Successive side-chain edits in a nanobody against the flagellar protein FliT

The target is the flagellar protein FliT from Comamonadaceae, possibly one domain of it, and the binder is a nanobody of 124 residues. Both chains are numbered sequentially as shown.

Target sequence: MPEADLVAIAAHLHVLLRRNAGRVTDTEWMAVNVEYAQAIIAFARQHAERNPAADLLEWAGKLEQAWLDHLNREQRVPLVQRASDMLRQRVEAKKYIGSLR

Starting binder sequence: QVQLQESGGGLVQAGGSLKLSCTASGLTFSIFTMGWFRQIARKKREFVASISAKGDRTNYLDSVKGRFIISRDDAKNTLYLQMNSLKPEDTAVYYCAADLFPDIMLSETDEGYWGQGTQVTVSS

Backbone model:
């Protein structure tokens, strides 16, 4: 079951993305699938760079932090590094696409 | 970086069939809505078909409904378009597209990923 704070933040970001970018997201997926959430966060940040939306940036950051906090609670080891590595690995994979070979 | 590579285009007689493929790399294919668009010279890209990330919803341009079938194979990171009963008006460059959102028809900008296109020519 998704955590309540993840669901609430995802629901808010869903509304902002629909309002600011005209995009429909999957709120439940944002709260249970870190790969999907990471991709939505990246999209929100890229969109805000082209179309000023401070609230969009704020709530993308809240979703990111909530996911980091969730992963930290699950592991009991230095989870900030593990969650940061997971998010960074997804970003770096996107950066490597098509640039080699 | 994400790459989408189309194949399967070519020249075909009216009434014939073609199957387009689009192989994706550098993305988690299973979380993306996938779609096909087409473009006739000097016109905007036209939505043709889409399939949801979960594969359970498809949408089609009215003029291709019943003739075209979109499908996906997540194990192969590949999107397909089976085009049957082709007509000369189906002649276009066909583009594969990937978008995180179910409403892929709104993503003609930098916010989605696009392939390079494959030419389909239907002769009368």
């Amino acid at each position: 079951m998704p955590e309540a704070d993840l669901v609430a933040i995802a629901a808010h970001l869903h509304v902002l993305l629909r309002r600011n970018a005209g995009r429909v997201t999957d709120t439940e997926w944002m709260a249970v699938n870190v790969e999907y959430a990471q991709a939505i966060i990246a999209f929100a940040r890229q969109h805000a760079e082209r179309n000023p939306a401070a609230d969009l940036l704020e709530w993308a950051g809240k979703l990111e932090q909530a996911w980091l906090d969730h992963l930290n609670r699950e592991q009991r080891v230095p989870l900030v590094q593990r969650a940061s590595d997971m998010l960074r690995q997804r970003v770096e994979a996107k950066k490597y696409i098509g640039s080699l070979r | 970086q994400v790459q989408l590579q189309e194949s399967g285009g070519g020249l075909v007689q009216a009434g014939g069939s073609l199957k387009l493929s689009c192989t994706a790399s550098g993305l988690t294919f299973s979380i993306f809505t996938m779609g096909w668009f087409r473009q006739i010279a000097r016109k905007k890209r036209e939505f043709v078909a889409s399939i949801s990330a979960k594969g359970d919803r498809t949408n089609y341009l009215d003029s291709v409904k019943g003739r075209f079938i979109i499908s996906r194979d997540d194990a192969k990171n590949t999107l397909y378009l089976q085009m049957n009963s082709l007509k000369p008006e189906d002649t276009a460059v066909y583009y594969c597209a990937a978008d995180l959102f179910p409403d892929i028809m709104l993503s003609e900008t930098d916010e989605g990923y696009w392939g390079q296109g494959t030419q389909v020519t239907v002769s009368s």

No measured affinity supports anything said here about binding; the structures and the outcomes alike are computed predictions. Each round edits the baseline, the best design so far, and an edited design replaces it only if it is predicted to bind better.

The site on the target combines a loop, Gly22 to Asp26, with helical residues including Trp29, Glu35, Tyr36, Ala39, Ile40 and Phe43. It therefore offers a positive charge (Arg23), negative charges (Asp26, Glu35) and a greasy, partly aromatic surface. In the starting model, binder Ile31 in CDR1 lies against Glu35 and Tyr36. In CDR2, Ala53 touches Trp29, and Lys54 pairs with Asp26 while also covering Trp29. The long CDR3 supplies the rest: Asp99, Asp103 and Glu111 form salt bridges with Arg23, Asp110 forms one with Arg50, Leu100 meets Ala39, and Phe101 reaches Arg23, Thr25, Ile40 and Phe43.

The first round makes the CDR3 edit F101L. Carrying it, the binder is predicted to form a weaker interaction than the baseline, which stays unchanged. Phe101 contacts both the loop and the helices, whereas the model finds no reliable placement for Leu101. Leucine is greasy too, but it is smaller and lacks the aromatic ring, which may leave this surface less well filled.

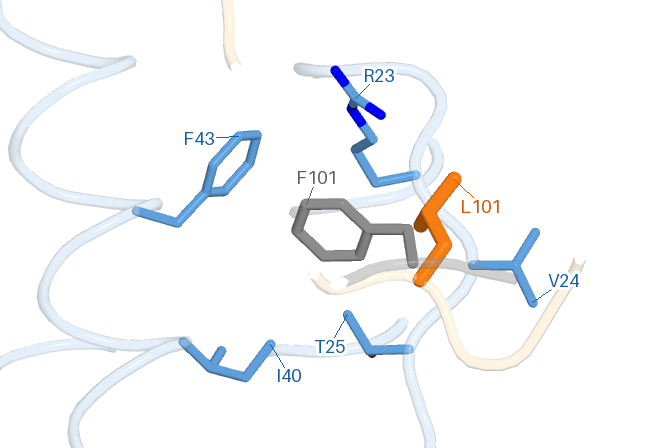
F101L, with the old side chain in gray, the new one in orange and target residues including Arg23, Thr25, Ile40 and Phe43 in blue. In every panel, a dashed line is a polar contact in that particular model; only those that persist from model to model count as bonds in the text.

The next round makes the CDR2 edit A53V. The variant is predicted to bind the target about as well as the baseline, which is kept. Val53 still touches Trp29 and adds Asp26, and Lys54 gains a salt bridge with Glu28. However, the pose shifts, and Phe101 loses Ile40, Asp110 loses Arg50 and Glu111 loses Phe43. These gains and losses may roughly cancel.

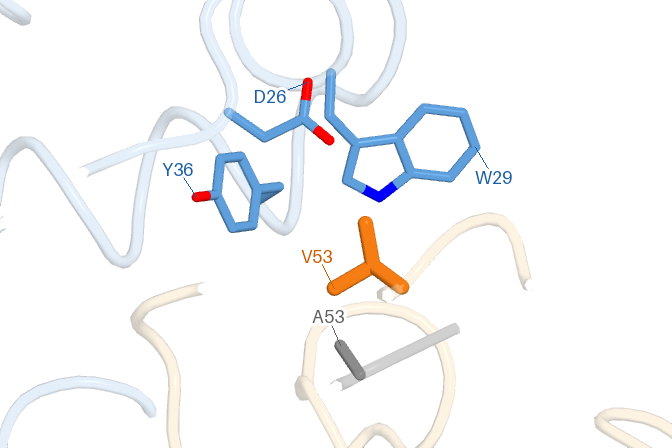
A53V, shown with target residues Asp26, Trp29 and Tyr36.

Round three makes the CDR3 edit T109R. The variant's affinity is predicted to rise above the baseline's, and Arg109 is carried forward. Neither Thr109 nor Arg109 shows a steady contact with the target in this comparison, so the contacts do not explain the gain.

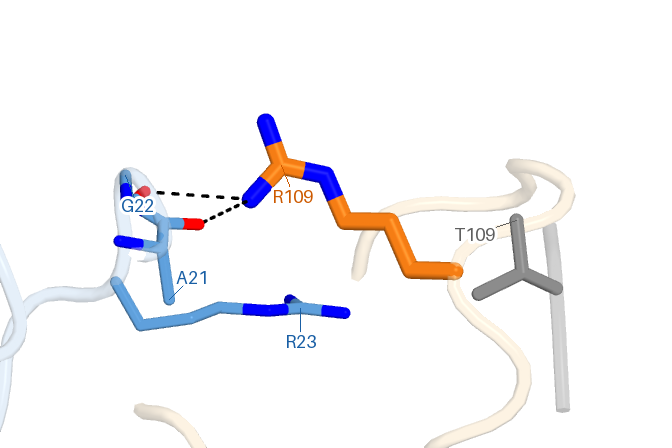
T109R, shown with target residues Ala21, Gly22 and Arg23.

Round four combines T28I in CDR1 with L100F, F101H and E111Y in CDR3. Binding is predicted to be down against the baseline, which stays. Thr28 only grazes Glu35, but Leu100 lies against Ala39 and Ile40, Phe101 spans the loop and helices, and Glu111 pairs with Arg23. None of the four replacements is placed reliably. Losing the acid opposite Arg23 and the greasy ring at 101 may both contribute, but the round cannot separate the edits.

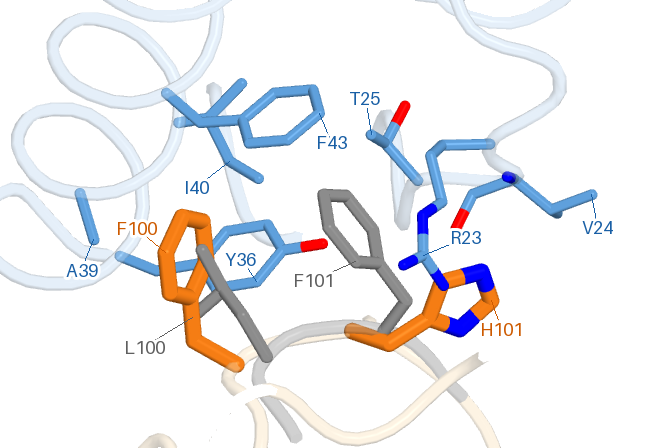
L100F and F101H, with the variant laid onto the earlier design's pose, near target residues including Arg23, Tyr36, Ile40 and Phe43.

Round five makes the CDR3 edit P102V. When it is modelled, the complex is predicted to be stabilized, and Val102 joins the baseline. Pro102 touches only Val24; Val102 also reaches Asp26 and forms a backbone-to-backbone hydrogen bond with Val24. Around it, the pose shifts: Lys54 gains a salt bridge with Glu28, the backbone of Leu100 a hydrogen bond to Tyr36, and Phe101 a contact with Val24, while Ile31 loses Trp29. The added contacts offer a plausible reason for the gain.

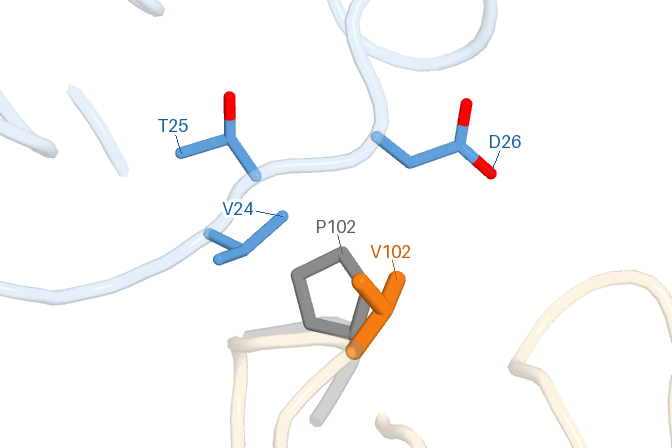
P102V, with the old binder laid onto the new pose, near target residues Val24, Thr25 and Asp26.

Round six makes the CDR1 edit I31V. Carrying it, the binder is predicted to form a far weaker interaction than the baseline, which is retained. Yet Val31 keeps the contacts with Glu35 and Tyr36 and adds Trp29; the only loss listed is between binder Tyr113 and target Ile97. Such a small trim of a greasy side chain does not obviously account for so large a predicted drop.

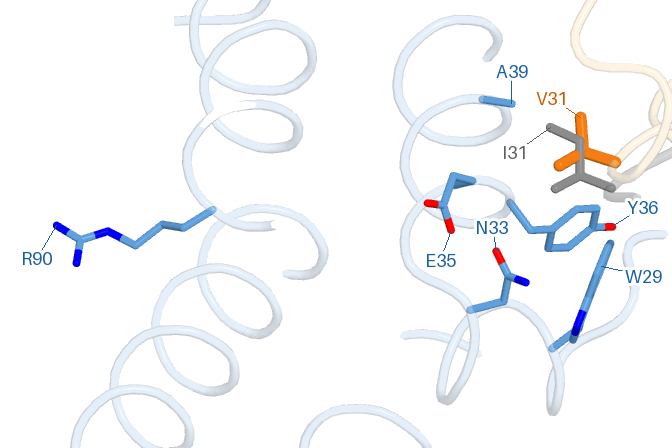
I31V as a single edit, shown with target residues including Trp29, Glu35 and Tyr36.

Round seven repeats I31V, now together with I104E, E111D and G112I in CDR3. This variant is predicted to bind the target better, and all four edits are carried forward. Val31 again touches Trp29, Glu35 and Tyr36. Asp111 keeps the salt bridge with Arg23 and lies closer against it, Glu104 has no steady contact, and Ile112 meets Arg23 only lightly where Gly112 grazed Ile97. As the pose shifts, Thr28 gains Glu35, but Lys54 loses Glu28 and Tyr113 loses Ile97. Valine at 31 is thus tolerated in this company, though which companion matters remains unknown.

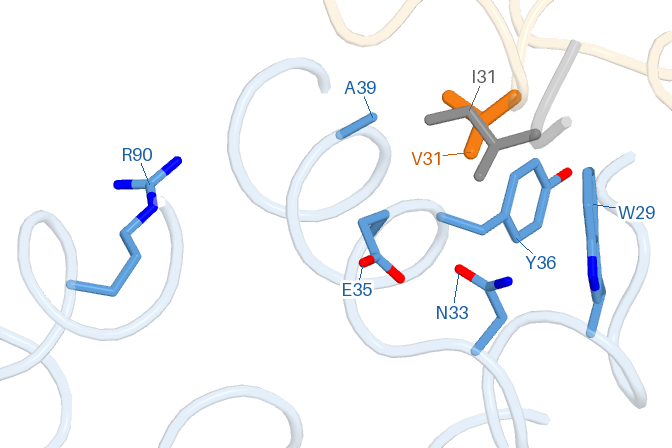
I31V as part of the four-edit variant, shown with target residues including Trp29, Glu35 and Tyr36.

Round eight makes the CDR3 edit S107R. The variant's affinity is predicted to stay level with the baseline's, and Ser107 is kept. Neither side chain has a steady contact with the target, which is consistent with the absence of any predicted change.

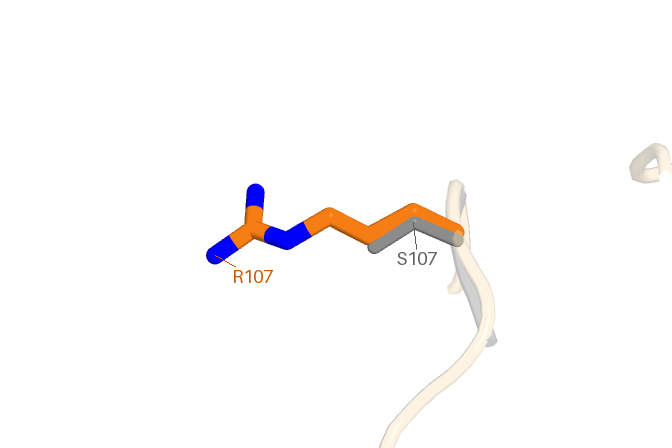
S107R, with no target residue close enough to be drawn.

Round nine pairs D99F with Y113F, both in CDR3. Binding is predicted to be far down against the baseline, which stands. Asp99 forms a salt bridge with Arg23, while Tyr113 only brushes Gln46; neither new phenylalanine is placed reliably. Phenylalanine cannot replace the negative charge at 99, a likely contributor, although the two edits are not tested apart.

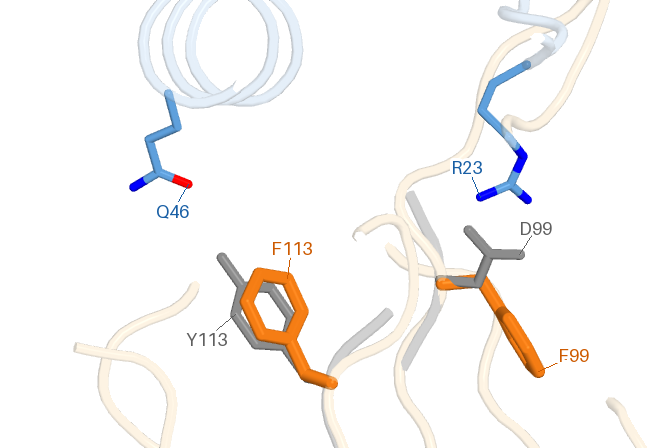
D99F and Y113F, with the variant laid onto the earlier design's pose, near target residues Arg23 and Gln46.

Round ten makes the CDR3 edit L100W. When it is modelled, the complex is predicted to be strongly destabilized, so Leu100 stays. Leu100 touches Tyr36, Ala39 and Ile40, and its backbone bonds to Tyr36; Trp100 retains only Ala39. The pose shifts, and Asp103 and Asp111 lose their packing against Arg23. Tryptophan is probably too bulky for this spot.

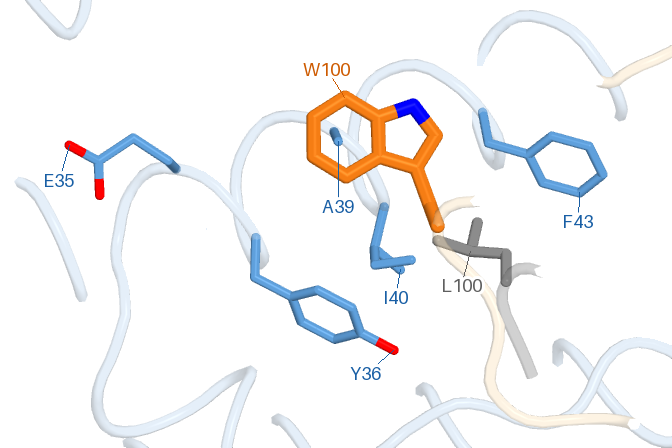
L100W, shown with target residues including Tyr36, Ala39 and Ile40.

Round eleven makes the CDR3 edit R109P. Carrying it, the binder is predicted to form a weaker interaction than the baseline, which keeps Arg109. In the current pose Arg109 lies against Arg23 despite their like charges. Pro109 still touches Arg23 and removes that clash of charge, so the contacts do not explain the loss.

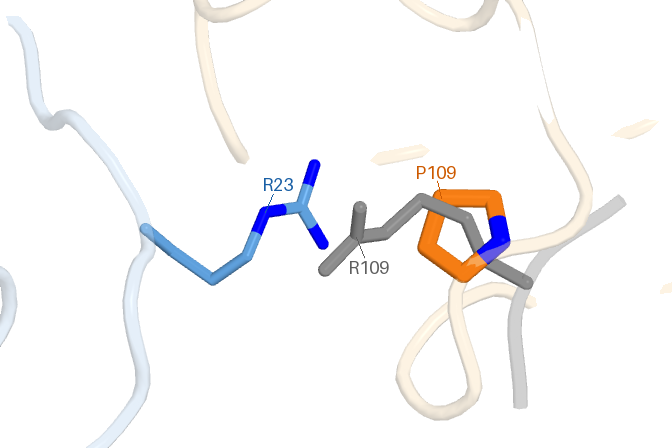
R109P, shown with target residue Arg23.

Round twelve makes the CDR3 edit D103E. The variant is predicted to bind the target worse, and Asp103 remains. Both acids touch Arg23 and Val24, form a salt bridge with Arg23 and make a side-chain hydrogen bond to the backbone of Val24. Since the listed contacts are identical, glutamate's extra length may simply fit less comfortably.

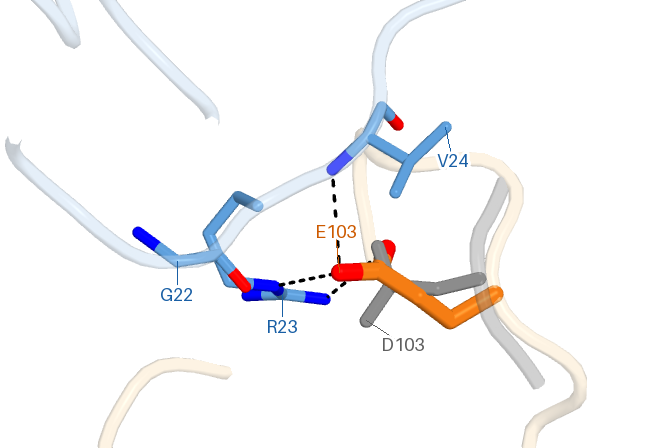
D103E, shown with target residues Gly22, Arg23 and Val24.

Round thirteen combines L100W with V102L in CDR3. The variant's affinity is predicted to sink far below the baseline's, which is unchanged. Here Trp100 keeps the backbone bond to Tyr36 and touches Glu35, Tyr36 and Ala39, but not Ile40. Leu102 keeps the backbone bond to Val24 and adds Asp26. Elsewhere Thr28 and Val31 lose Glu35, and Ala53 loses Trp29. Tryptophan's bulk at 100 again offers a plausible reason, though the share due to V102L is unknown.

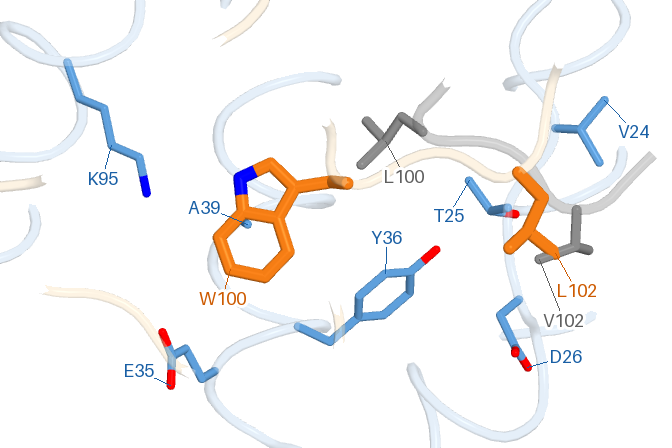
L100W and V102L, shown with target residues including Val24, Asp26, Tyr36 and Ala39.

Round fourteen pairs F32Y in CDR1 with D110P in CDR3. Binding is predicted to be up against the baseline, and both edits are carried forward. Neither position has a steady contact with the target before or after, and the backbone of Leu100 even loses its bond to Tyr36. The contacts therefore leave the gain unexplained and unassigned.

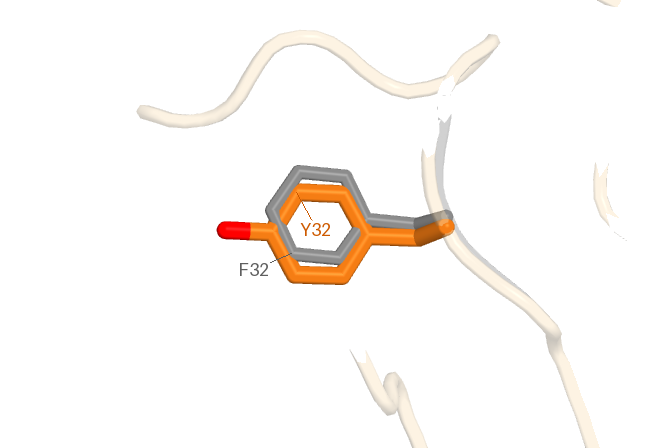
F32Y, with no target residue close enough to be drawn.

Round fifteen pairs S30D in CDR1 with D111Y in CDR3. When they are modelled, the complex is predicted to be strongly destabilized, and the baseline stays. Asp30 grazes Trp29 but no longer Glu35. Asp111 pairs with Arg23 and touches Phe43, while Tyr111 has no steady contact. Lys54 also loses both Asp26 and Trp29, and Asp103 its packing on Arg23; new contacts from Leu100, Val102 and Pro110 do not offset this in the prediction. Loss of the acid at 111 is a likely factor, but not an isolated one.

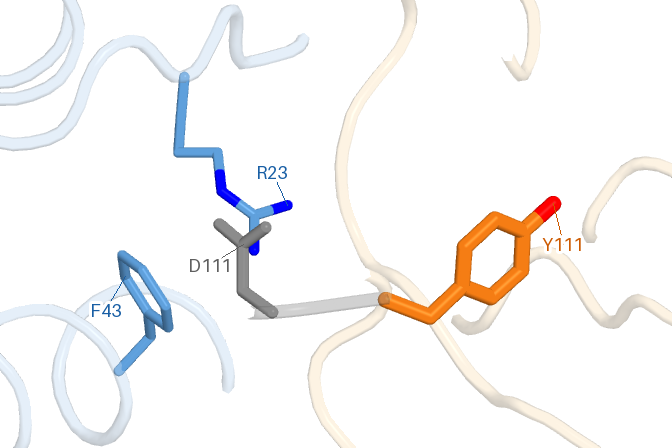
D111Y, shown with target residues Arg23 and Phe43.

Round sixteen pairs R109Q with D111R, both in CDR3. Carrying them, the binder is predicted to form a far weaker interaction than the baseline, which again stays. Gln109 still touches Arg23 and gains a hydrogen bond to it. Arg111, however, replaces a salt bridge with a like charge near Arg23 and loses Phe43. That reversal of charge probably contributes, although the edits arrive together.

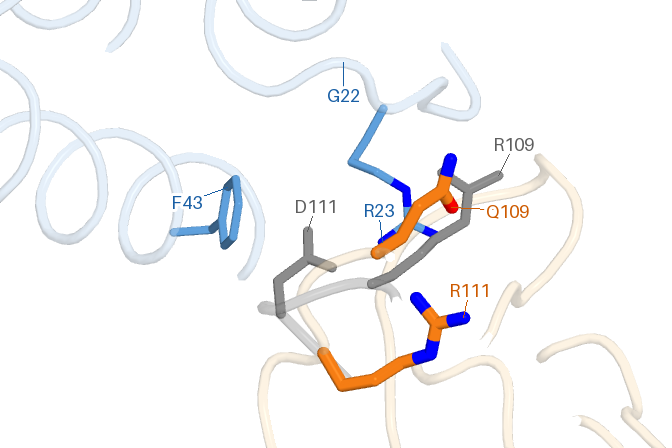
R109Q and D111R, shown with target residues Gly22, Arg23 and Phe43.

The baseline left after this round is the design from the F32Y and D110P round, predicted to bind far better than the starting binder. It differs from the start by F32Y, I31V, P102V, I104E, T109R, D110P, E111D and G112I.

Final binder sequence: QVQLQESGGGLVQAGGSLKLSCTASGLTFSVYTMGWFRQIARKKREFVASISAKGDRTNYLDSVKGRFIISRDDAKNTLYLQMNSLKPEDTAVYYCAADLFVDEMLSERPDIYWGQGTQVTVSS

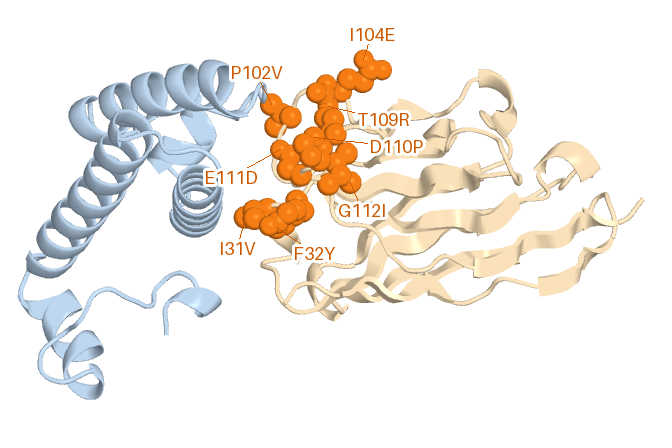
The whole final complex, with the target in pale blue, the binder in pale orange and the side chains that differ from the start as orange spheres.

Taken together, the predictions favor a binder that surrounds Arg23 with acids and covers the neighboring helices with well-sized greasy groups. Asp99, Asp103 and Asp111 all pair with Arg23. Aspartate is favored over glutamate at 103, and the designs that lose the acid at 99 or 111 all fare worse, though always alongside other edits. Phe101 bridges loop and helices, and neither leucine nor, in a combined round, histidine serves as well. Position 100 favors leucine over tryptophan. Valine suits 102 better than proline, with a backbone bond to Val24. Lys54 pairs with Asp26 and covers Trp29 but is never itself edited, while Ala53 gains nothing from becoming valine. Valine at 31 depends on its context. Arginine is favored at 109, for reasons the contacts do not show. What to avoid, on these predictions, is positive charge at 111, excess bulk at 100, and the assumption that similar contacts mean similar binding.